# Fitting a nanobody to SpoVG

A phenylalanine sits among charged residues on a strand of the target, the putative septation protein SpoVG from *Clostridium perfringens*.

Target sequence: MNITDVRIRKISAEGKMKAIVSVTFENQFVVHDIKVIEGQNGLFIAMPSRKTPDGEFKDIAHPINTETREQIQKAILDEYEKVKNLDVQE

Starting nanobody: QVQLVESGGALVQPGGSLRLSCAASGFTYDIALTRWYRQAPGKEREWVAGILSLLDDISYEDSVKGRFTISRDDARNTVYLQMNSLKPEDTAVYYCAAKEYNGYRFSDSEKYWGQGTQVTVSS

A model of the two together, with the target as the first chain:
């Protein structure tokens, strides 16, 4: 499954959530609201989720294997680093 | 070792206030979701409040809205439950529970619980 576009929708300098991202697959399908999170072991991504009435959270879209997750994460974090550096240049 | 430790439970009069703490240590991944539950004797454990720490997304059970406030201190890895306007019906053992974000989804098998702290509201 090929990633054909990565768009950084929002960048935040403060807090754990660093960016909101959209990823397009095969020029055909987009997943919105993926987040770049600064965790204790570095940056990672969080898939979009919905909150249930009992305060639980359920992912609405997610990779089903580690290979795919790492592919998506690498693509997102590479793009984040590029645009983060451009913001710093300003 | 992974630990969640609740504290702050006490005996208080109706209308009083308490602040509970849930201190976390030993987790491999970031804690994504912290929730407070309570259990009165002879009853099932019920959800009270929750915070998705990554986004500061907070939710409450209807019966505690406006009286309880959940918050966090990332520097201390601690989540708080401020309980105001306490009622006899709030008497219970209060537990915190946490889920880690394990790299691509929440996992039910990585839900951790504390030992509980007793809150008693009695005149």
């Amino acid at each position: 499954m090929n990633i054909t576009d990565v768009r950084i929708r929002k960048i935040s300098a403060e807090g754990k959530m660093k960016a909101i991202v959209s990823v397009t697959f095969e020029n055909q399908f987009v997943v919105h609201d993926i987040k770049v999170i600064e965790g204790q072991n570095g940056l990672f991504i969080a898939m979009p989720s919905r909150k249930t009435p009992d305060g639980e959270f359920k992912d609405i879209a997610h990779p089903i294997n580690t290979e795919t997750r790492e592919q998506i994460q690498k693509a997102i974090l590479d793009e984040y680093e590029k645009v983060k550096n451009l913001d710093v240049q300003e | 070792q992974v630990q969640l430790v609740e504290s702050g439970g006490a005996l208080v009069q109706p209308g009083g206030s308490l602040r509970l703490s849930c201190a976390a240590s030993g987790f491999t991944y970031d804690i994504a979701l912290t929730r407070w539950y309570r259990q009165a004797p002879g009853k099932e454990r019920e959800w009270v409040a929750g915070i998705l720490s990554l986004l500061d997304d907070i939710s409450y059970e209807d019966s505690v809205k406006g009286r309880f406030t959940i918050s966090r201190d990332d520097a201390r890895n601690t989540v708080y439950l401020q309980m105001n306007s306490l009622k006899p019906e709030d008497t219970a053992v209060y537990y915190c529970a946490a889920k880690e974000y394990n790299g691509y989804r929440f996992s039910d098998s990585e839900k951790y619980w504390g030992q509980g702290t007793q809150v008693t509201v009695s005149s």

That residue, Phe57, meets all three of the binder's recognition loops, CDR1 to CDR3. Numbering is sequential along each chain and follows no antibody scheme. All structures and outcomes here come from a model, so they are plausible but untested. Each trial edits the parent sequence, the best design so far, which stays unchanged unless stated.

## Trial 1

Problem: What does T28Y+Y29T do in CDR1?

Solution: It is predicted to be tolerated, without gain. Binder Tyr28 keeps a backbone hydrogen bond to target Gln40 and adds one to Asn41, while binder Thr29 also bonds to Gln40. Such backbone contacts may depend little on the side chain.

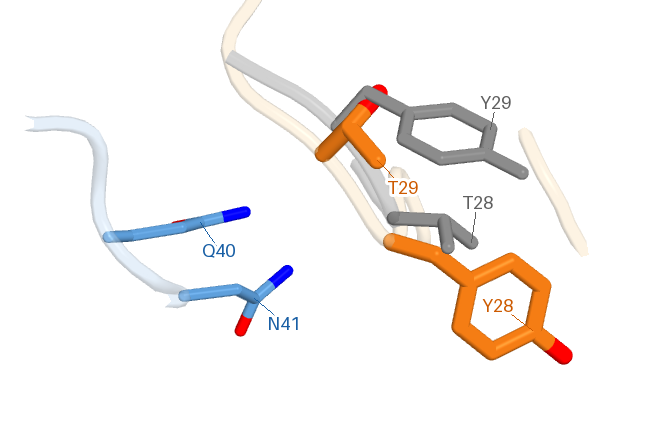
T28Y+Y29T, with old side chains gray, new ones orange, and target Gln40 and Asn41 blue. The close-ups each come from a single predicted structure, whose polar contacts are dashed; the text counts only contacts that most of the models share.

## Trial 2

Problem: How does D30S+R35N, removing two CDR1 charges, fare?

Solution: The predicted effect is neutral. Binder Asp30 originally rests against target Gly39 and Gln40, and binder Arg35 pairs with target Glu56. The edited binder cannot be placed reliably, leaving the tolerance unexplained.

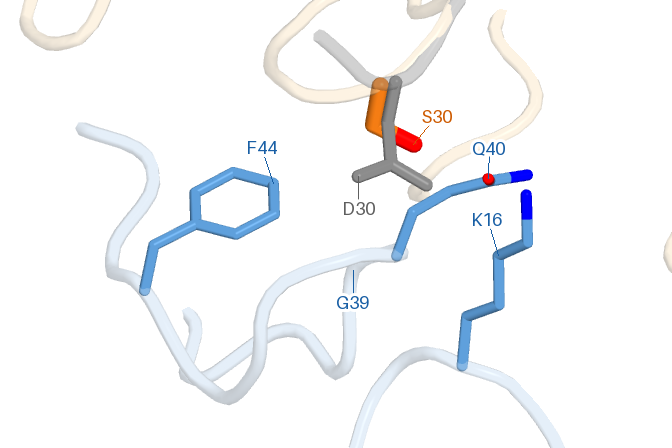
D30S with target Gly39 and Gln40.

## Trial 3

Problem: What follows from Y104W+R105H in CDR3?

Solution: By the model, binding is about as likely. The larger Trp104 keeps target Arg69 and reaches Pro63, and binder His105 hydrogen-bonds to target Asp59. Packing lost elsewhere may offset these gains.

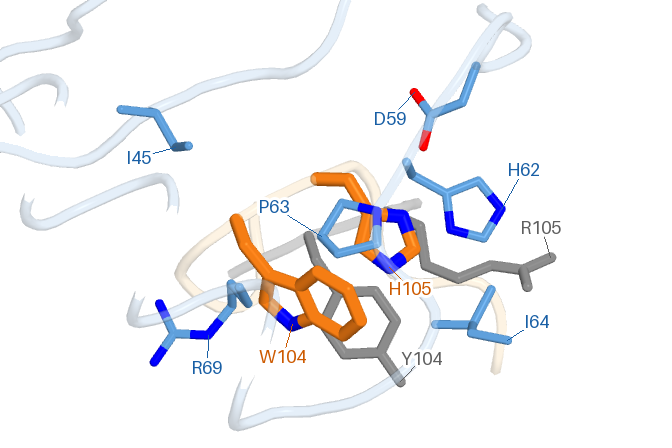
Y104W+R105H with target Asp59, Pro63 and Arg69.

## Trial 4

Problem: Do histidines in CDR1 and CDR2, F27H+S59H, suit the site?

Solution: They are expected to hurt. Binder Phe27 only grazes target Gln40, while the small Ser59 lies against target Lys51. A ring could crowd that lysine, but the new arrangement is uncertain and neither edit is isolated.

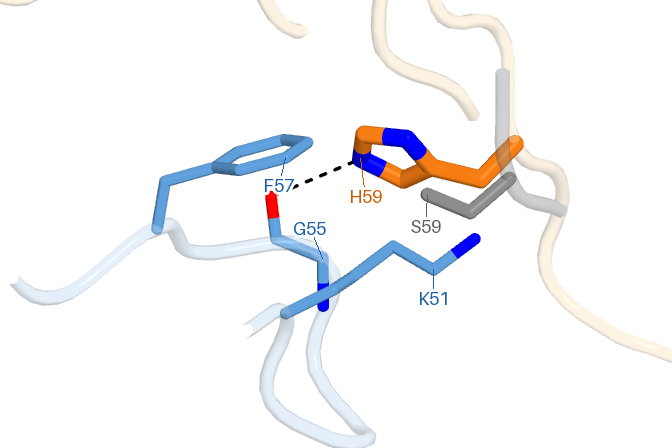
S59H with target Lys51, Gly55 and Phe57.

## Trial 5

Problem: What about I58Q+K99H+Y104Q, across CDR2 and CDR3?

Solution: Little change is predicted. The edits replace binder Lys99, salt-bridged to target Glu56, along with Tyr104 against target Arg69 and Ile58 near target Lys51. No dependable structure shows what compensates.

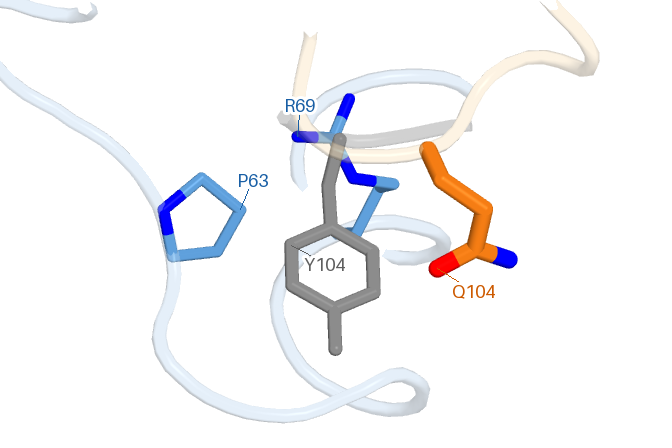
Y104Q with target Pro63 and Arg69.

## Trial 6

Problem: How does L52D+L54I+G103Y fare in those same loops?

Solution: The predicted effect is negative. Binder Leu52 covers target Phe57, Leu54 meets target Lys16 and Ile37, and Gly103 has no stable partner. Aspartate may suit an aromatic neighbour poorly, though the new contacts are unresolved.

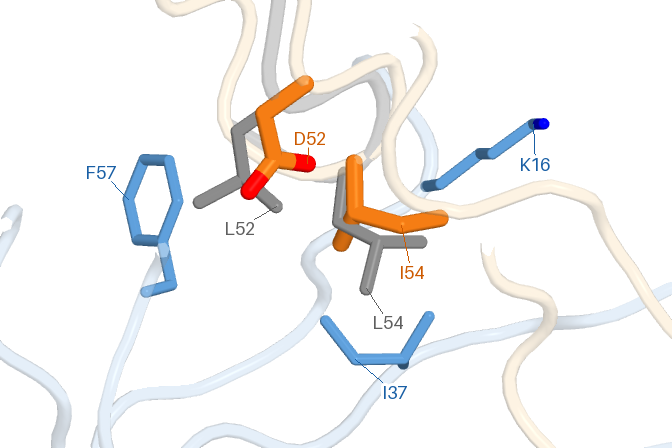
L52D+L54I with target Lys16, Ile37 and Phe57.

## Trial 7

Problem: What do bulky aromatics, D57Y+F106W, bring to CDR2 and CDR3?

Solution: They are predicted to be damaging. Both original residues touch target Phe57, and binder Asp57 also pairs with target Lys51. Lost charge or crowding could be responsible, but no trustworthy pose distinguishes them.

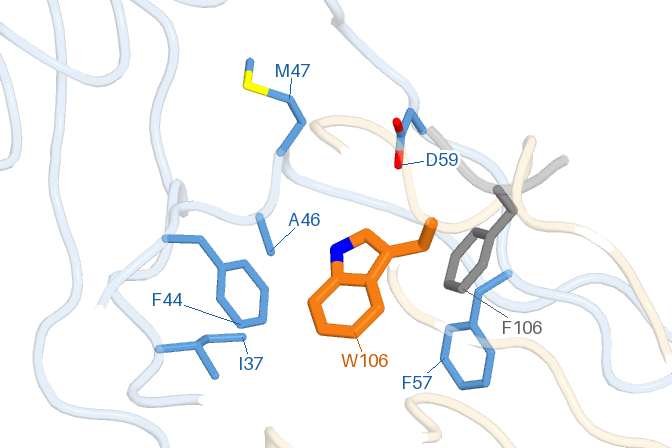
F106W with target Phe57 and Asp59.

## Trial 8

Problem: What happens with serines in CDR1 and CDR3, T28S+Y101S?

Solution: The design is slightly less likely to bind, by the model. Binder Thr28 holds target Gln40 through its backbone, whereas Tyr101 lies on target Phe44 and Ala46 and hydrogen-bonds to the Met47 backbone. Serine probably cannot span that patch, although its placement is uncertain.

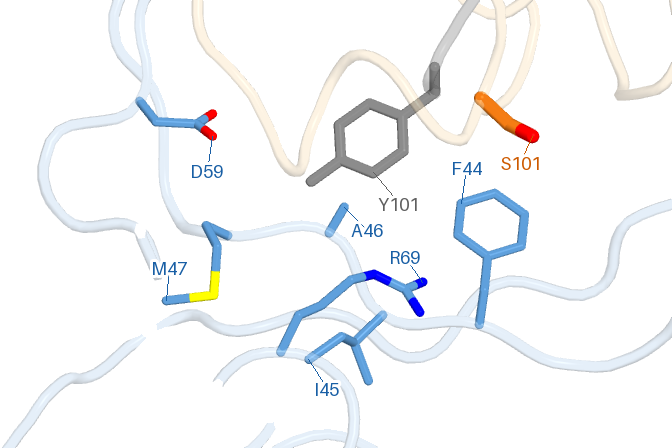
Y101S with target Phe44, Ala46 and Met47.

## Trial 9

Problem: How do more polar residues in CDR2 and CDR3, L52N+I58T+F106Y, fare?

Solution: They are expected to help greatly, and this becomes the parent sequence. Binder Asn52 and Tyr106 stay on target Phe57. Thr58 makes a backbone hydrogen bond to target Lys51, which isoleucine only brushes. Binder Arg35 and framework Trp47 gain bonds to target Asp54. The trio may seat this polar edge better, but no single edit can take the credit.

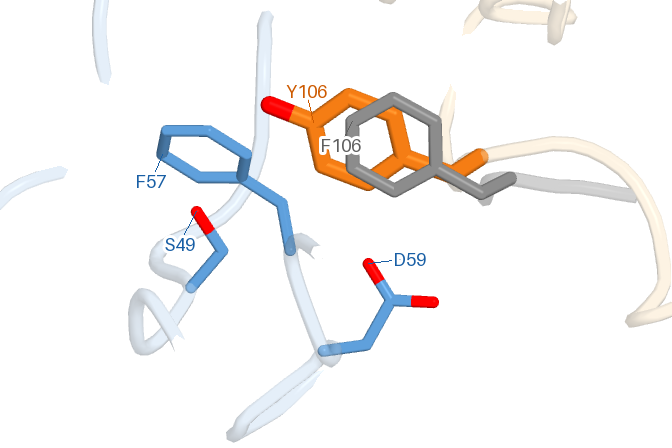
F106Y with target Ser49, Phe57 and Asp59.

## Trial 10

Problem: What does N52D+K99S+Y106G do to these loops?

Solution: The predicted effect is strongly negative. Binder Asp52 still touches target Phe57, but Gly106 has no ring to lay against it. Binder Ser99 loses the salt bridge to target Glu56, and Arg35 releases target Asp54. Removing positive charge while adding negative probably suits this acidic stretch badly.

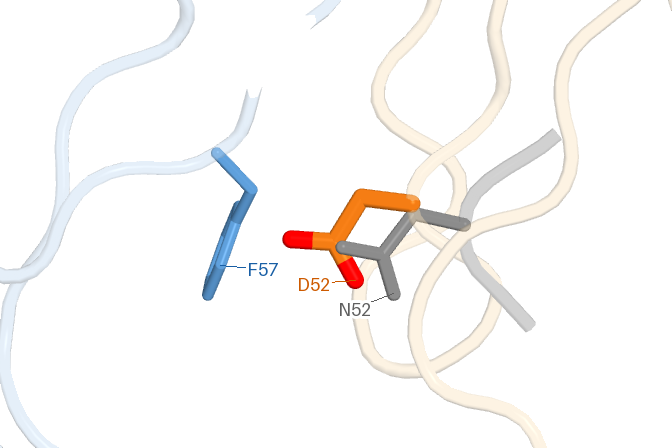
N52D with target Phe57.

## Trial 11

Problem: What comes of changing CDR3 charges with Y104R+K111E?

Solution: The pair is predicted to be advantageous and joins the parent sequence. Binder Arg104 gives up tyrosine's packing on target Pro63 and Arg69 and sits near the latter's like charge, while Glu111, like the lysine, has no lasting contact. Neither explains the gain, which may come from binder Arg105 settling on target Asp59 and His62, and binder Tyr106 on target Ser49.

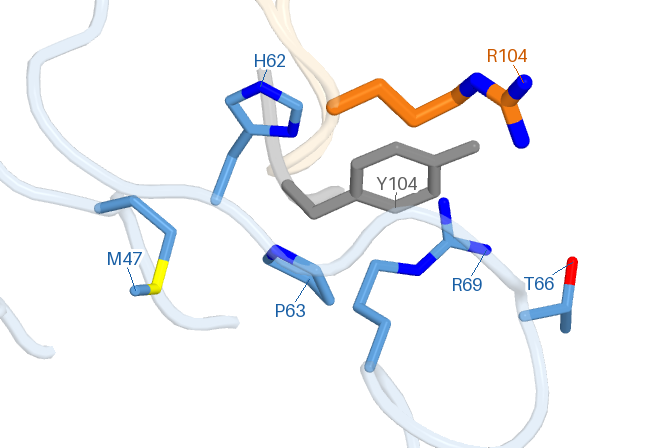
Y104R with target Pro63 and Arg69.

## Trial 12

Problem: And R104Y+E110K, also in CDR3?

Solution: It is expected to help slightly, and both edits are carried forward. The restored Tyr104 lies against target Thr66 and Arg69, hydrogen-bonding to the threonine and plausibly relieving repulsion. Binder position 110 has no steady partner before or after.

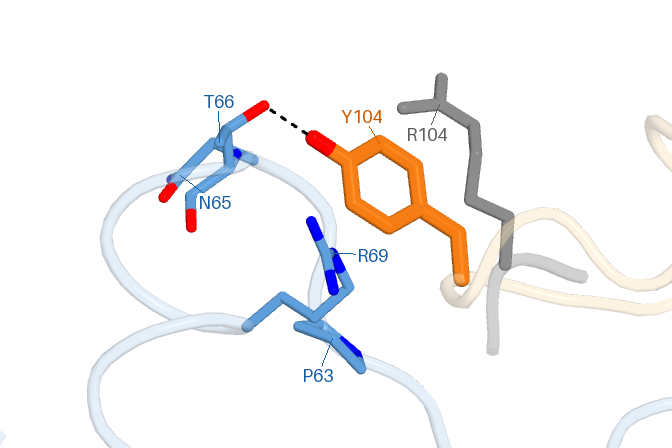
R104Y with target Thr66 and Arg69.

## Trial 13

Problem: How does D30S+Y104Q fare in CDR1 and CDR3?

Solution: By the model, it is less likely to bind. Binder Ser30 keeps the hydrogen bond to target Gln40's backbone but loses packing there and on Gly39 and Phe44. Binder Gln104 leaves target Thr66 and Arg69. Both edits appear in tolerated combinations earlier, so their cost may depend on context.

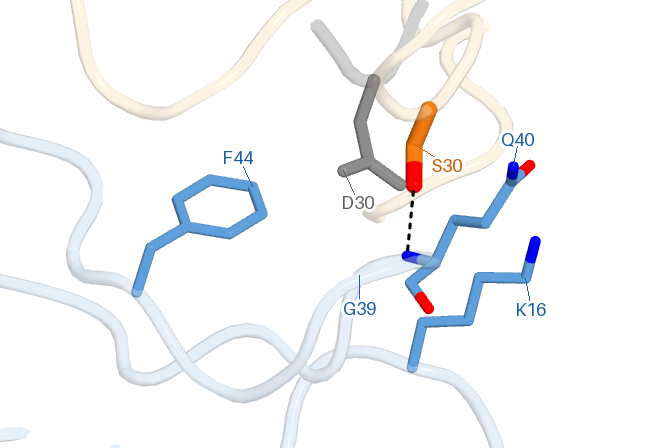
D30S with target Gly39, Gln40 and Phe44.

## Trial 14

Problem: What about L33N+Y101L+Y104Q in the same loops?

Solution: It is predicted to be very damaging. Binder Leu101 keeps target Phe44 but loses Ala46 and the Met47 hydrogen bond. Binder Asn33 stays on target Phe57 and bonds to Gly55, while binder Gln104 bonds to target Met47, Arg69 and Gln73. The new hydrogen bonds apparently cannot replace what the leucine and tyrosines provide.

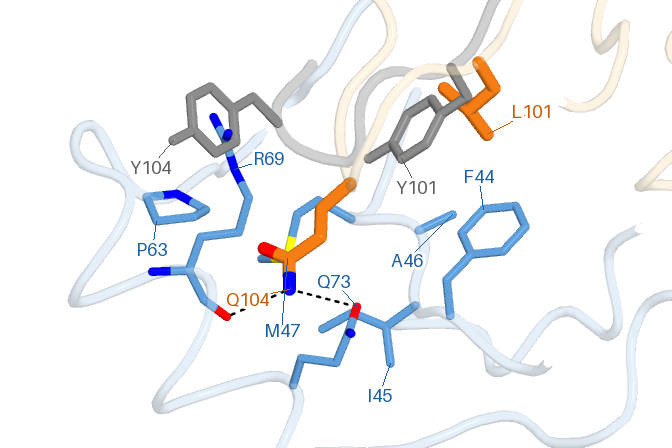
Y101L+Y104Q with target Phe44, Met47, Arg69 and Gln73.

## Trial 15

Problem: What do two extra CDR3 tyrosines, G103Y+R105Y, do?

Solution: They are expected to hurt badly. Binder Tyr103 reaches target Phe44 and Arg69, while position 105 leaves target Asp59 and His62 for Asn65 and Thr66. Binder Asp30 and Leu54 both lose Phe44, suggesting that the new rings displace existing contacts.

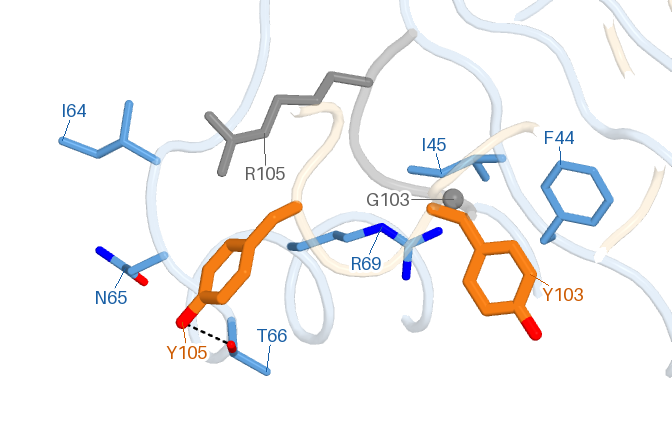
G103Y+R105Y with target Phe44, Thr66 and Arg69, the old binder overlaid on the new pose.

## Trial 16

Problem: Do isoleucines, L54I+T58I, suit CDR2?

Solution: The predicted effect is sharply negative. Binder Ile54 retains target Ile37 and Phe44, but Ile58 loses the backbone bond to target Lys51, and Trp47 its bond to target Asp54. Threonine may help position the binder's backbone, although altered branching at 54 could also matter.

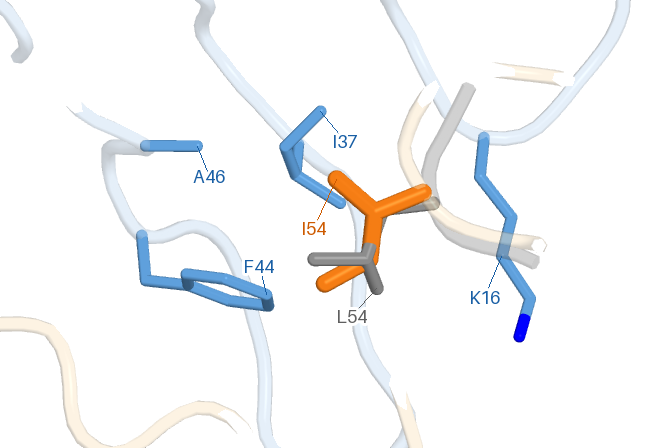
L54I with target Ile37 and Phe44.

## Trial 17

Problem: What follows from shortening CDR1 and CDR2 leucines with L33G+L55S?

Solution: Binding is far less likely, by the model. Binder Ser55 still meets target Lys35, but Gly33 loses target Phe57, and binder Arg35 loses its salt bridge to target Glu56. Uncovering the phenylalanine is a plausible cause.

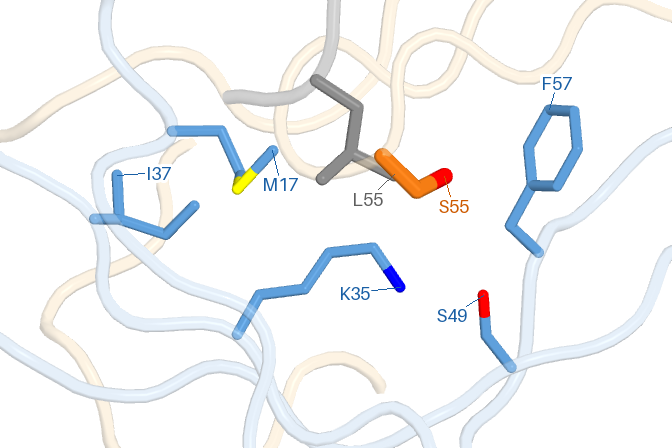
L55S with target Lys35 and Phe57.

## Trial 18

Problem: How does N52L+T58I+N102D, two CDR2 reversions and a CDR3 acid, fare?

Solution: It is predicted to be highly damaging. Binder Leu52 keeps target Phe57, and position 102 remains without a firm contact. Ile58 again loses the bond to target Lys51, which strengthens the case for threonine without isolating it.

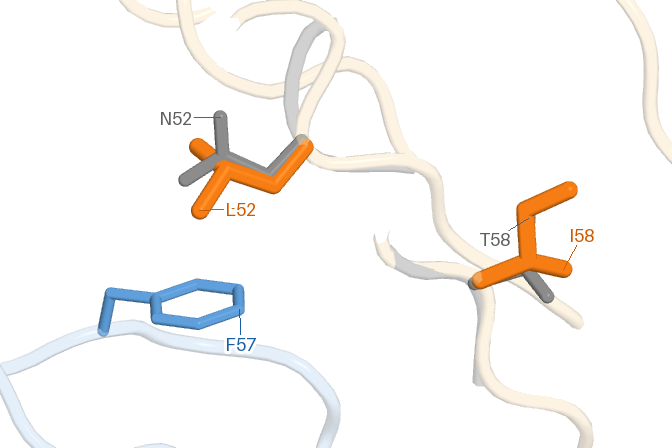
N52L+T58I with target Phe57.

## What SpoVG wants from a binder

The best design comes from trial 12: QVQLVESGGALVQPGGSLRLSCAASGFTYDIALTRWYRQAPGKEREWVAGINSLLDDTSYEDSVKGRFTISRDDARNTVYLQMNSLKPEDTAVYYCAAKEYNGYRYSDSKEYWGQGTQVTVSS

It carries L52N+I58T+F106Y+E110K+K111E and is far more likely to bind than the start, by the model, with moderate confidence in its interface.

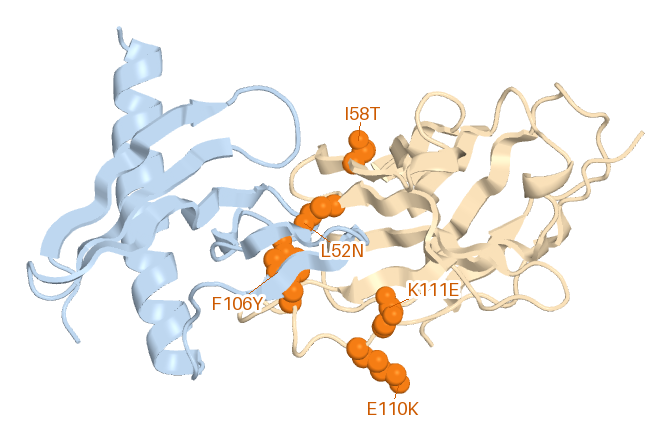
The final complex, with the target pale blue, the binder pale orange and changed side chains as orange spheres.

The predictions favor surrounding target Phe57 with binder Leu33, the Tyr106 ring and the compact, polar Asn52. Nearby they favor complementary charges, with binder Arg35 and Lys99 facing target Glu56 and binder Asp57 facing target Lys51, which also meets the backbone of binder Thr58.

Around target Phe44, they favor nonpolar packing from binder Leu54 and Tyr101, flanked by Asp30. Binder Arg105 suits target Asp59 and His62, while binder position 104 accepts several side chains. Since every edit is tested in company, the warnings apply to combinations: avoid those that strip cover from Phe57, put aspartate at binder position 52, return 58 to isoleucine, shrink Tyr101, or add rings at both 103 and 105.